The target is a putative XRE-family antidote protein from a plasmid maintenance system of Thiocapsa, and the sequence used may be a single domain of it. Its binding site is mostly helical, with an aromatic patch, several charged side chains and a loop near the N-terminus.

Target sequence: MPIRDIAPVHPGEHLSEFLNELGIDPERAAADLRIPARRLDAVLAGAQGISADMALRLGRYFGTTPAFWMSLQSKYDLEQASDALSDEMNRIARVG

The starting binder is a nanobody of 112 residues: EVQLVESGGGLVQAGGSLRLSCVASGITVEDNYLAWYRQPPGNERDWVATIVGRLIAYADSVKGRFTVSRDNAKNTLYLQMNSLEPEDTATYYCWDYQSDIWGQGTLVTVSS

Predicted complex (target, then binder):
Amino acid sequence: MPIRDIAPVHPGEHLSEFLNELGIDPERAAADLRIPARRLDAVLAGAQGISADMALRLGRYFGTTPAFWMSLQSKYDLEQASDALSDEMNRIARVG
Amino acid sequence: EVQLVESGGGLVQAGGSLRLSCVASGITVEDNYLAWYRQPPGNERDWVATIVGRLIAYADSVKGRFTVSRDNAKNTLYLQMNSLEPEDTATYYCWDYQSDIWGQGTLVTVSS
């Protein structure tokens, strides 16, 4: 399966933009989401990913599905790993 | 079957404008979460904008110059591009989050 040569985009970029669009600063968002401010800051900075717990909170908060946030995280993880592992993946034969 | 078809690309002078269209079938632009990406020549595809319900997110490099909109009756997603720069030269793709389907792309070339 060819890799689409897509630059990784951390889910925190979408989160930051949605907060900006709504005029909500990060400290208020963390309180509304019922998480510590440093946990939200880490996601916004791209230092921490979106866990399933976070995806559920964000889905309620923004009126999206939780799956949307998990998909952004999954796409990011795959693009990061794909860039690092492409030669190794070519060495794995399809079973059967 | 989900299909996305981009159009509206072309050659434009720096400072000019273009509007790109992404016509969808098999999904609705009203209900689906959609994005614009672009692939500059010889580079990776870069995120441009995402639309989810009434929320729209833009990459920093296009804020204030690009606007995403929908026409639900025509099942079409638009990207209005103003104040174009040579760095905006790329093939532009629309993408549907739910189906993971991409369009075939439309080329935008911005000359100085």
């Amino acid at each position: 399966m060819p890799i689409r040569d897509i630059a990784p985009v951390h889910p925190g970029e979408h989160l930051s933009e949605f907060l900006n669009e709504l005029g909500i600063d990060p400290e208020r968002a963390a309180a509304d989401l019922r998480i510590p401010a440093r946990r939200l800051d880490a996601v916004l900075a791209g230092a921490q990913g979106i866990s399933a717990d976070m995806a559920l909170r964000l889905g309620r908060y923004f009126g999206t599905t939780p799956a949307f946030w998990m998909s952004l995280q999954s796409k990011y993880d795959l693009e990061q790993a794909s860039d690092a592992l492409s030669d190794e993946m070519n060495r794995i034969a399809r079973v059967g | 079957e989900v299909q996305l078809v981009e159009s509206g690309g072309g050659l434009v002078q720096a400072g000019g404008s273009l509007r790109l269209s992404c016509v969808a079938s098999g999904i609705t632009v009203e209900d689906n979460y959609l994005a614009w990406y672009r692939q500059p020549p010889g580079n990776e595809r870069d995120w441009v904008a995402t639309i989810v319900g009434r929320l729209i997110a833009y990459a920093d490099s296009v804020k204030g110059r690009f606007t995403v909109s929908r026409d639900n009756a025509k099942n079409t997603l638009y990207l209005q591009m103003n104040s174009l720069e040579p760095e905006d030269t790329a093939t532009y793709y629309c993408w549907d989050y739910q189906s993971d389907i991409w369009g075939q792309g439309t080329l935008v070339t911005v000359s100085s």

Numbering runs sequentially along each chain and follows no antibody scheme. In the starting complex, binder residues Tyr33 in CDR1, Val52 in CDR2 and Tyr97 in CDR3 gather around target Phe68. Binder Leu55 lies against target Phe18, Leu22 and Phe62, while the framework holds the target's N-terminal loop. All structures and outcomes here are computed, and none is confirmed by experiment. Each variant is built on the running best, initially the starting binder.

Predicted affinity for the L55M/Y97W variant falls sharply. Binder Tyr97 originally touches target Ala67, Phe68 and Ser71 and hydrogen-bonds to the backbone there. Tryptophan is bulkier and lacks the hydroxyl, while methionine makes position 55 more flexible. No reliable pose emerges, so neither swap can be singled out.

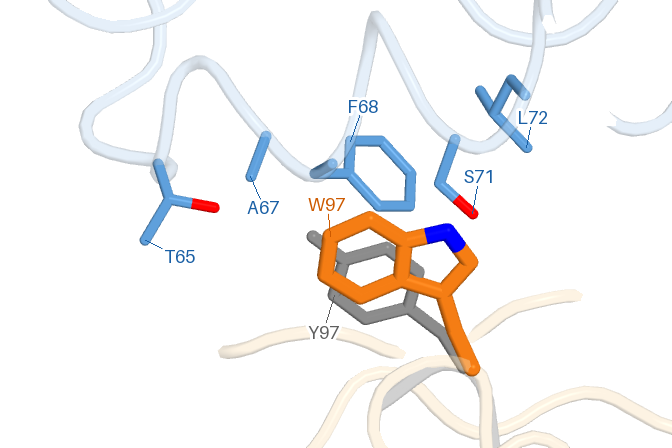
Y97W is overlaid on the earlier pose near target Ala67, Phe68 and Ser71, with the old side chain gray, the new one orange and target residues blue. Throughout, dashed lines are the polar contacts of just the one model drawn; the discussion ignores those that don't recur across predictions.

Grafting L55Q/W95D onto the running best greatly loosens its predicted grip. Glutamine brings a polar amide to a hydrophobic patch, and aspartate removes the binder ring that rests on target Lys75. A salt bridge to that lysine might seem a fair exchange, but the variant has no dependable pose to support the idea.

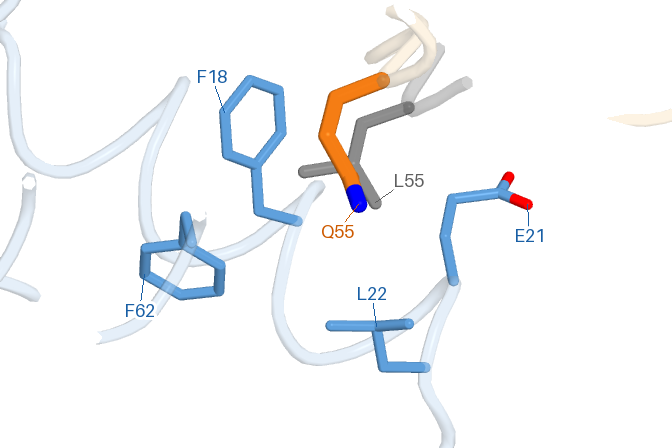
L55Q is shown beside target Phe18, Glu21, Leu22 and Phe62.

The modelled grip of the Y97M/D100W variant loosens greatly. Methionine gives up both the ring and the hydroxyl of binder Tyr97, and the tryptophan replaces an aspartate that only grazes target Lys75. The binder's placement becomes uncertain, leaving any new contacts unknown.

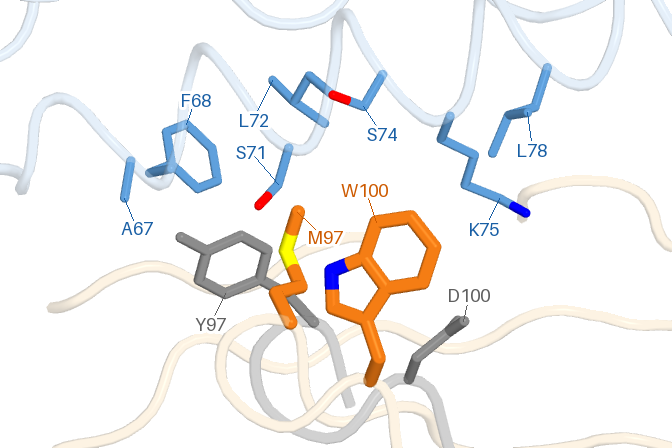
Y97M/D100W appears with target Ala67, Phe68, Ser71 and Lys75.

Y33F/V52L renders the binder much less potent in predicted binding. Binder Tyr33 touches target Thr64 and Phe68 and hydrogen-bonds to the Thr65 backbone, while binder Val52 fits among target Phe18, Thr64 and Phe68. Leucine may crowd that space, although no trustworthy pose shows this and position 33 loses its hydroxyl at the same time.

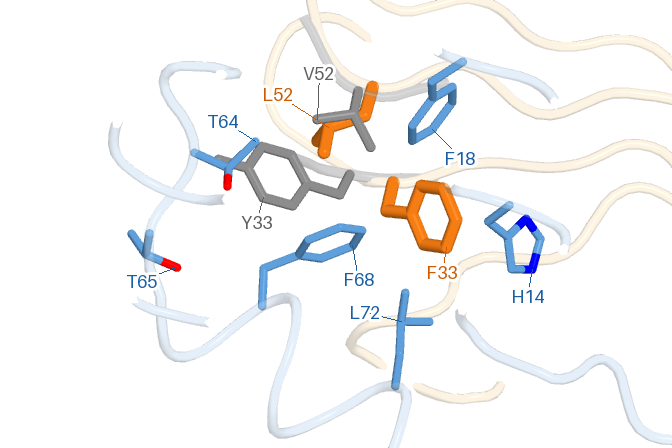
Y33F/V52L is drawn among target Phe18, Thr64, Thr65 and Phe68.

For N32H/V52L, the prediction flags a large loss of affinity. Binder Asn32 has no lasting contact with the target, and the variant again lacks a settled pose. Suspicion falls on the recurring leucine, though histidine could also disturb the shape of CDR1.

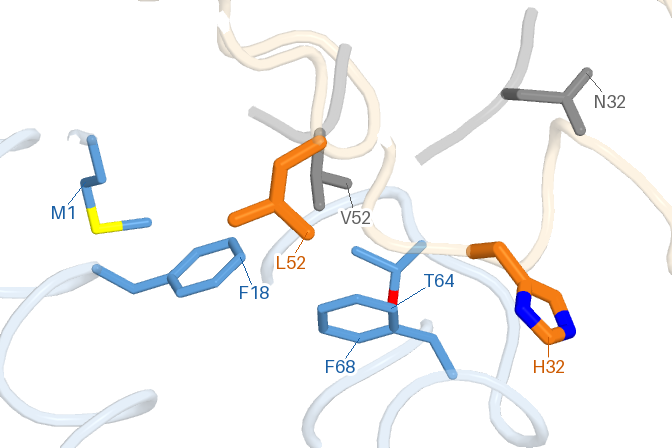
N32H/V52L is shown with target Phe18, Thr64 and Phe68.

With V52I/A57L, computed target engagement is far below that of the running best. Both swaps enlarge small CDR2 side chains that touch target Phe18, and binder Ala57 also lies against target Glu17. Overfilling is a plausible cause, but the complex is too uncertain to reveal a clash.

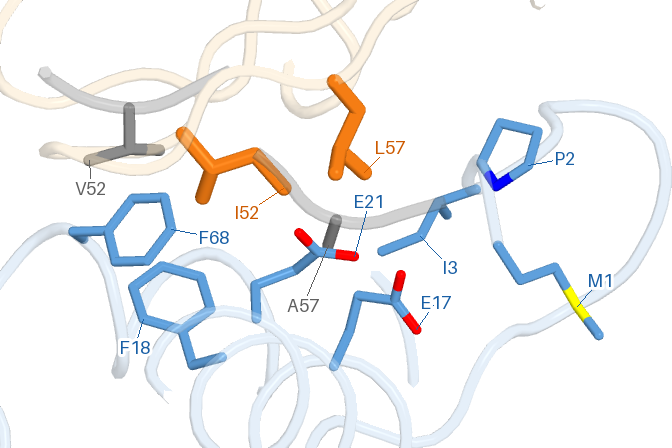
V52I/A57L appears beside target Glu17, Phe18, Glu21 and Phe68.

Predicted affinity for the T50A/L55H variant drops steeply. Alanine cannot keep the hydrogen bond from binder Thr50 to target His14, and histidine offers the hydrophobic patch a more polar surface than leucine does. Either change could explain the absence of a convincing pose.

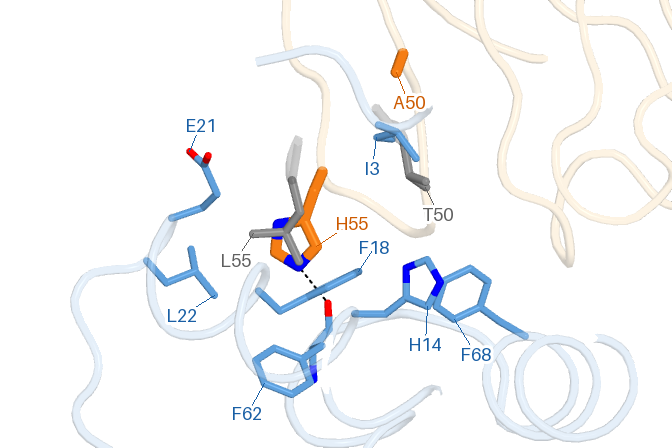
T50A/L55H is drawn with target His14, Phe18, Leu22 and Phe62.

Adding V52I/Y97H to the running best loosens its expected grip. This loss is less severe, and the new contacts can be read. Binder Ile52 keeps target Phe18 and Phe68 but loses Thr64. Binder His97 still touches target Phe68 and Ser71, trading the backbone hydrogen bonds for one to Ser71. That new bond apparently does not repay the combined changes.

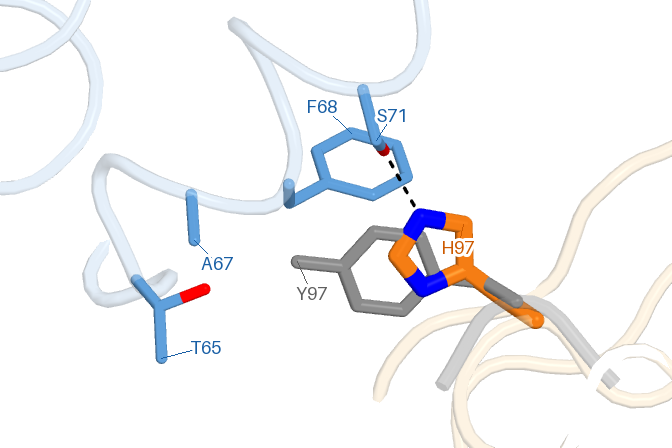
Y97H is shown near target Ala67, Phe68 and Ser71.

The predicted grip of the Y33D/Y97F variant tightens, and it becomes the running best. Binder Asp33 keeps only the contact with target Phe68. Binder Phe97 gives up the backbone hydrogen bonds and now rests on target Phe68 and Leu72 instead of Ala67, Phe68 and Ser71. A design can therefore improve while losing hydrogen bonds, which must repay the cost of stripping water from polar groups. A plain ring may suit this nonpolar surface, but the credit belongs to the pair, and both swaps carry forward.

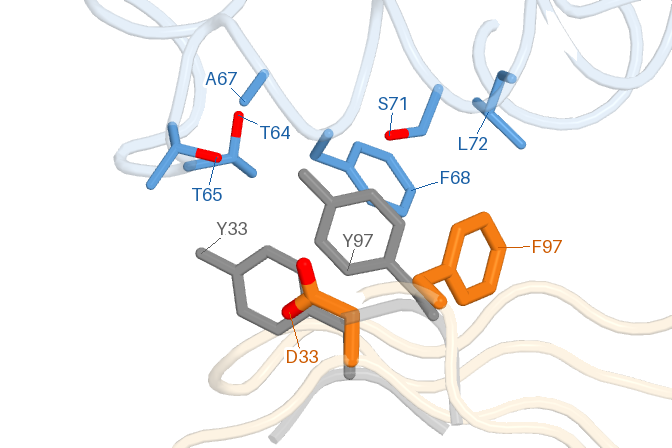
Y33D/Y97F appears with target Thr64, Thr65, Phe68 and Leu72.

D33E/V52K is predicted to make the binder far less potent at binding. Binder Glu33 reaches target Thr64 and hydrogen-bonds to Thr65. Binder Lys52 bonds to the backbone of target Gly63 but leaves Phe18 and Phe68. The pose shifts, so that binder Glu44 loses target Asp5 and Ala7, and binder Arg45 loses its backbone bond to Asp5. The new polar contacts seem poor compensation for these losses.

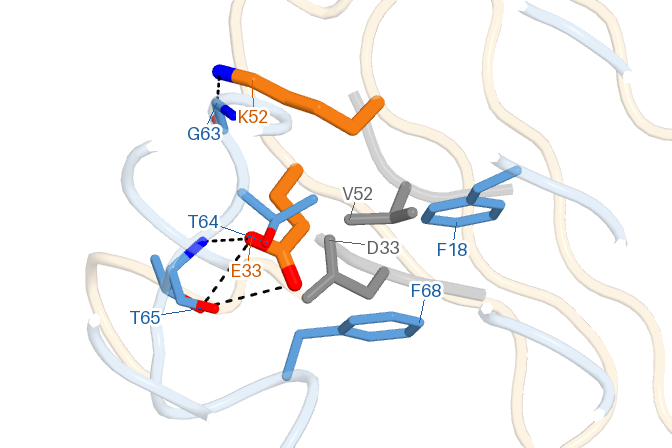
D33E/V52K is drawn among target Phe18, Gly63, Thr64, Thr65 and Phe68.

L55Y/F97L is flagged for a large predicted loss of affinity. Leucine removes the binder ring lying on target Phe68 and Leu72, while tyrosine brings a ring and hydroxyl to position 55. Without a credible pose, their effects cannot be separated.

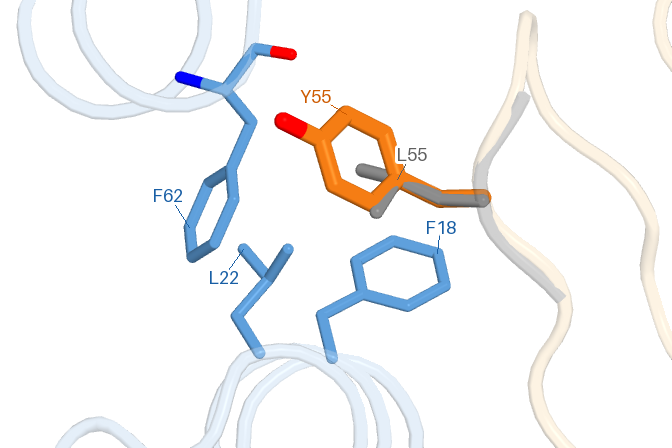
L55Y is overlaid on the earlier pose beside target Phe18, Leu22 and Phe62.

The effect of E30G/V52L on modelled target engagement is a large reduction. Binder Glu30 makes no persistent contact, though glycine could make its loop more mobile. The binder cannot be placed reliably, as in the other variants containing Leu52, which strengthens the inference that leucine fits poorly there.

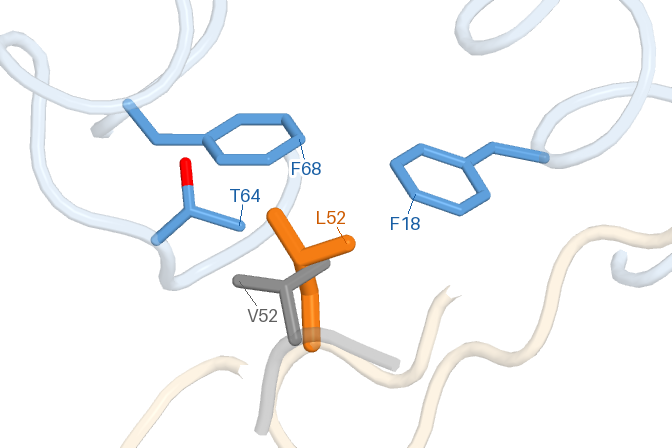
V52L is shown against target Phe18, Thr64 and Phe68.

Predicted affinity for the L55R/F97L variant goes down substantially. Arginine puts a charge where binder Leu55 meets hydrophobic side chains, and position 97 again loses its ring. No clear pose results, and the recurring F97L prevents blaming arginine alone.

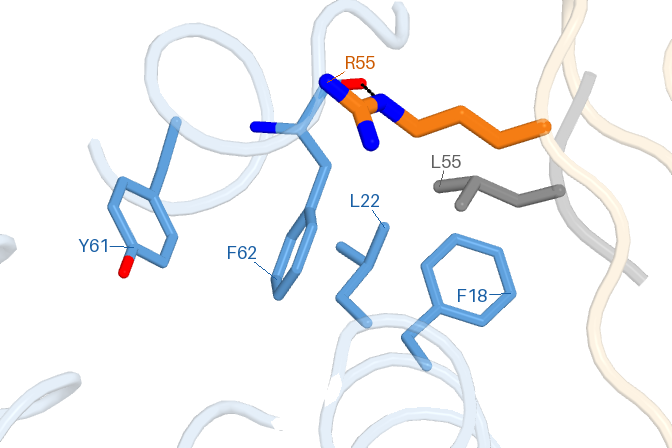
L55R appears near target Phe18, Leu22, Tyr61 and Phe62.

Grafting V52D/F97Y onto the running best severely weakens its computed grip. The binder's position is again unresolved. Tyr97 is compatible with a defined pose in the starting binder, so the likelier cause is Asp52, which would bury a charge between the target's phenylalanines.

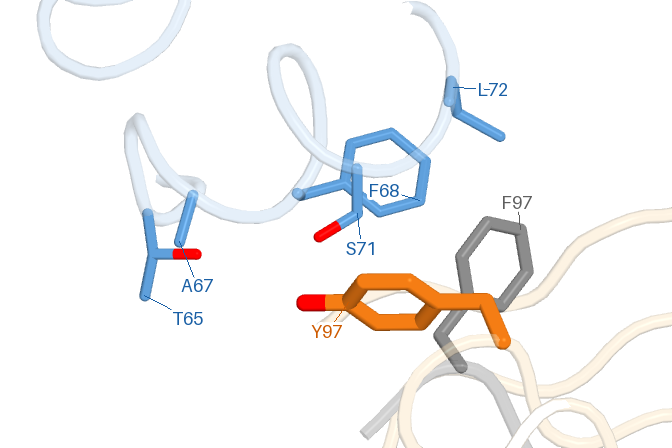
F97Y is drawn with target Ala67, Phe68, Ser71 and Leu72.

The modelled grip of the D33N/L55W variant tightens, making it the running best. Binder Asn33 sheds a charge and still touches target Phe68. Binder Trp55 retains target Phe18, Leu22 and Phe62, adds Glu21 and hydrogen-bonds to the Phe62 backbone. Nearby, the backbone of binder Tyr58 gains a hydrogen bond to target Glu17, while binder Val52 loses target Phe18. The indole's broad face and NH donor plausibly suit this patch, though its contribution is not isolated. Both swaps are kept.

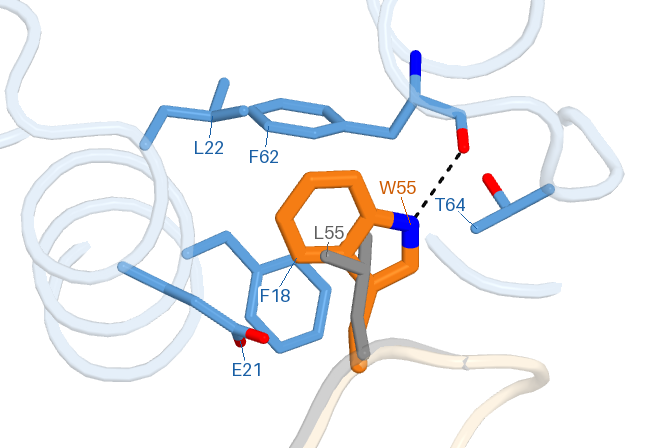
L55W is shown among target Phe18, Glu21, Leu22 and Phe62.

N33R/F97Y leaves the binder much less potent in predicted binding. The nanobody adopts a different pose, in which its Arg33 forms a salt bridge with target Glu17 and both new side chains hydrogen-bond to target His14. Binder Tyr97 leaves target Phe68 and lies against His14, Leu72 and Lys75. These contacts look attractive individually, but they belong to another arrangement and cannot simply be added to the old interface.

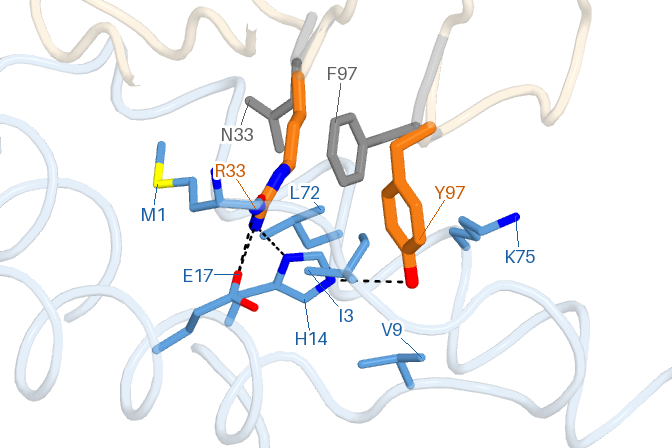
N33R/F97Y appears near target His14, Glu17, Leu72 and Lys75, with the previous binder overlaid on the new pose.

The best design overall carries Y33N/L55W/Y97F relative to the start. It is predicted to bind better than the starting nanobody, with moderate confidence in its interface.

Final sequence: EVQLVESGGGLVQAGGSLRLSCVASGITVEDNNLAWYRQPPGNERDWVATIVGRWIAYADSVKGRFTVSRDNAKNTLYLQMNSLEPEDTATYYCWDFQSDIWGQGTLVTVSS

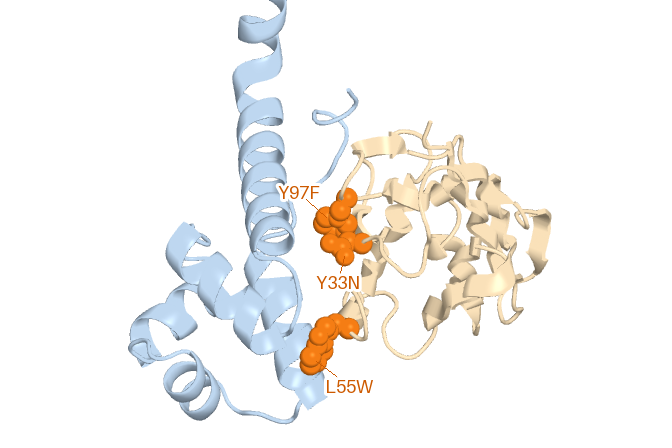
The final complex shows the target in pale blue and the binder in pale orange, with the Y33N/L55W/Y97F side chains as orange spheres.

Against this target, the predictions favor a binder with tryptophan at 55, covering target Phe18, Leu22 and Phe62, and phenylalanine at 97, against target Phe68 and Leu72. They favor keeping the compact valine at binder position 52 and accept a small polar residue at 33. Around this core, the best design retains binder Thr50 bonded to target His14, a small Ala57, and Trp95 against target Lys75. Its framework also carries contacts: Arg45 pairs with the backbone of the target's N-terminal loop, Trp47 covers target Val9, Glu13 and His14, and Lys63 forms a salt bridge with target Glu17.

The predictions disfavor larger or charged residues at binder position 52, nonaromatic residues at 97, and polar contacts gained at the expense of the pose. At 55, variants with methionine, glutamine, histidine, arginine or tyrosine all fare poorly, so a ring alone is no guarantee. Because every swap comes with a partner, these preferences remain inferences from paired changes.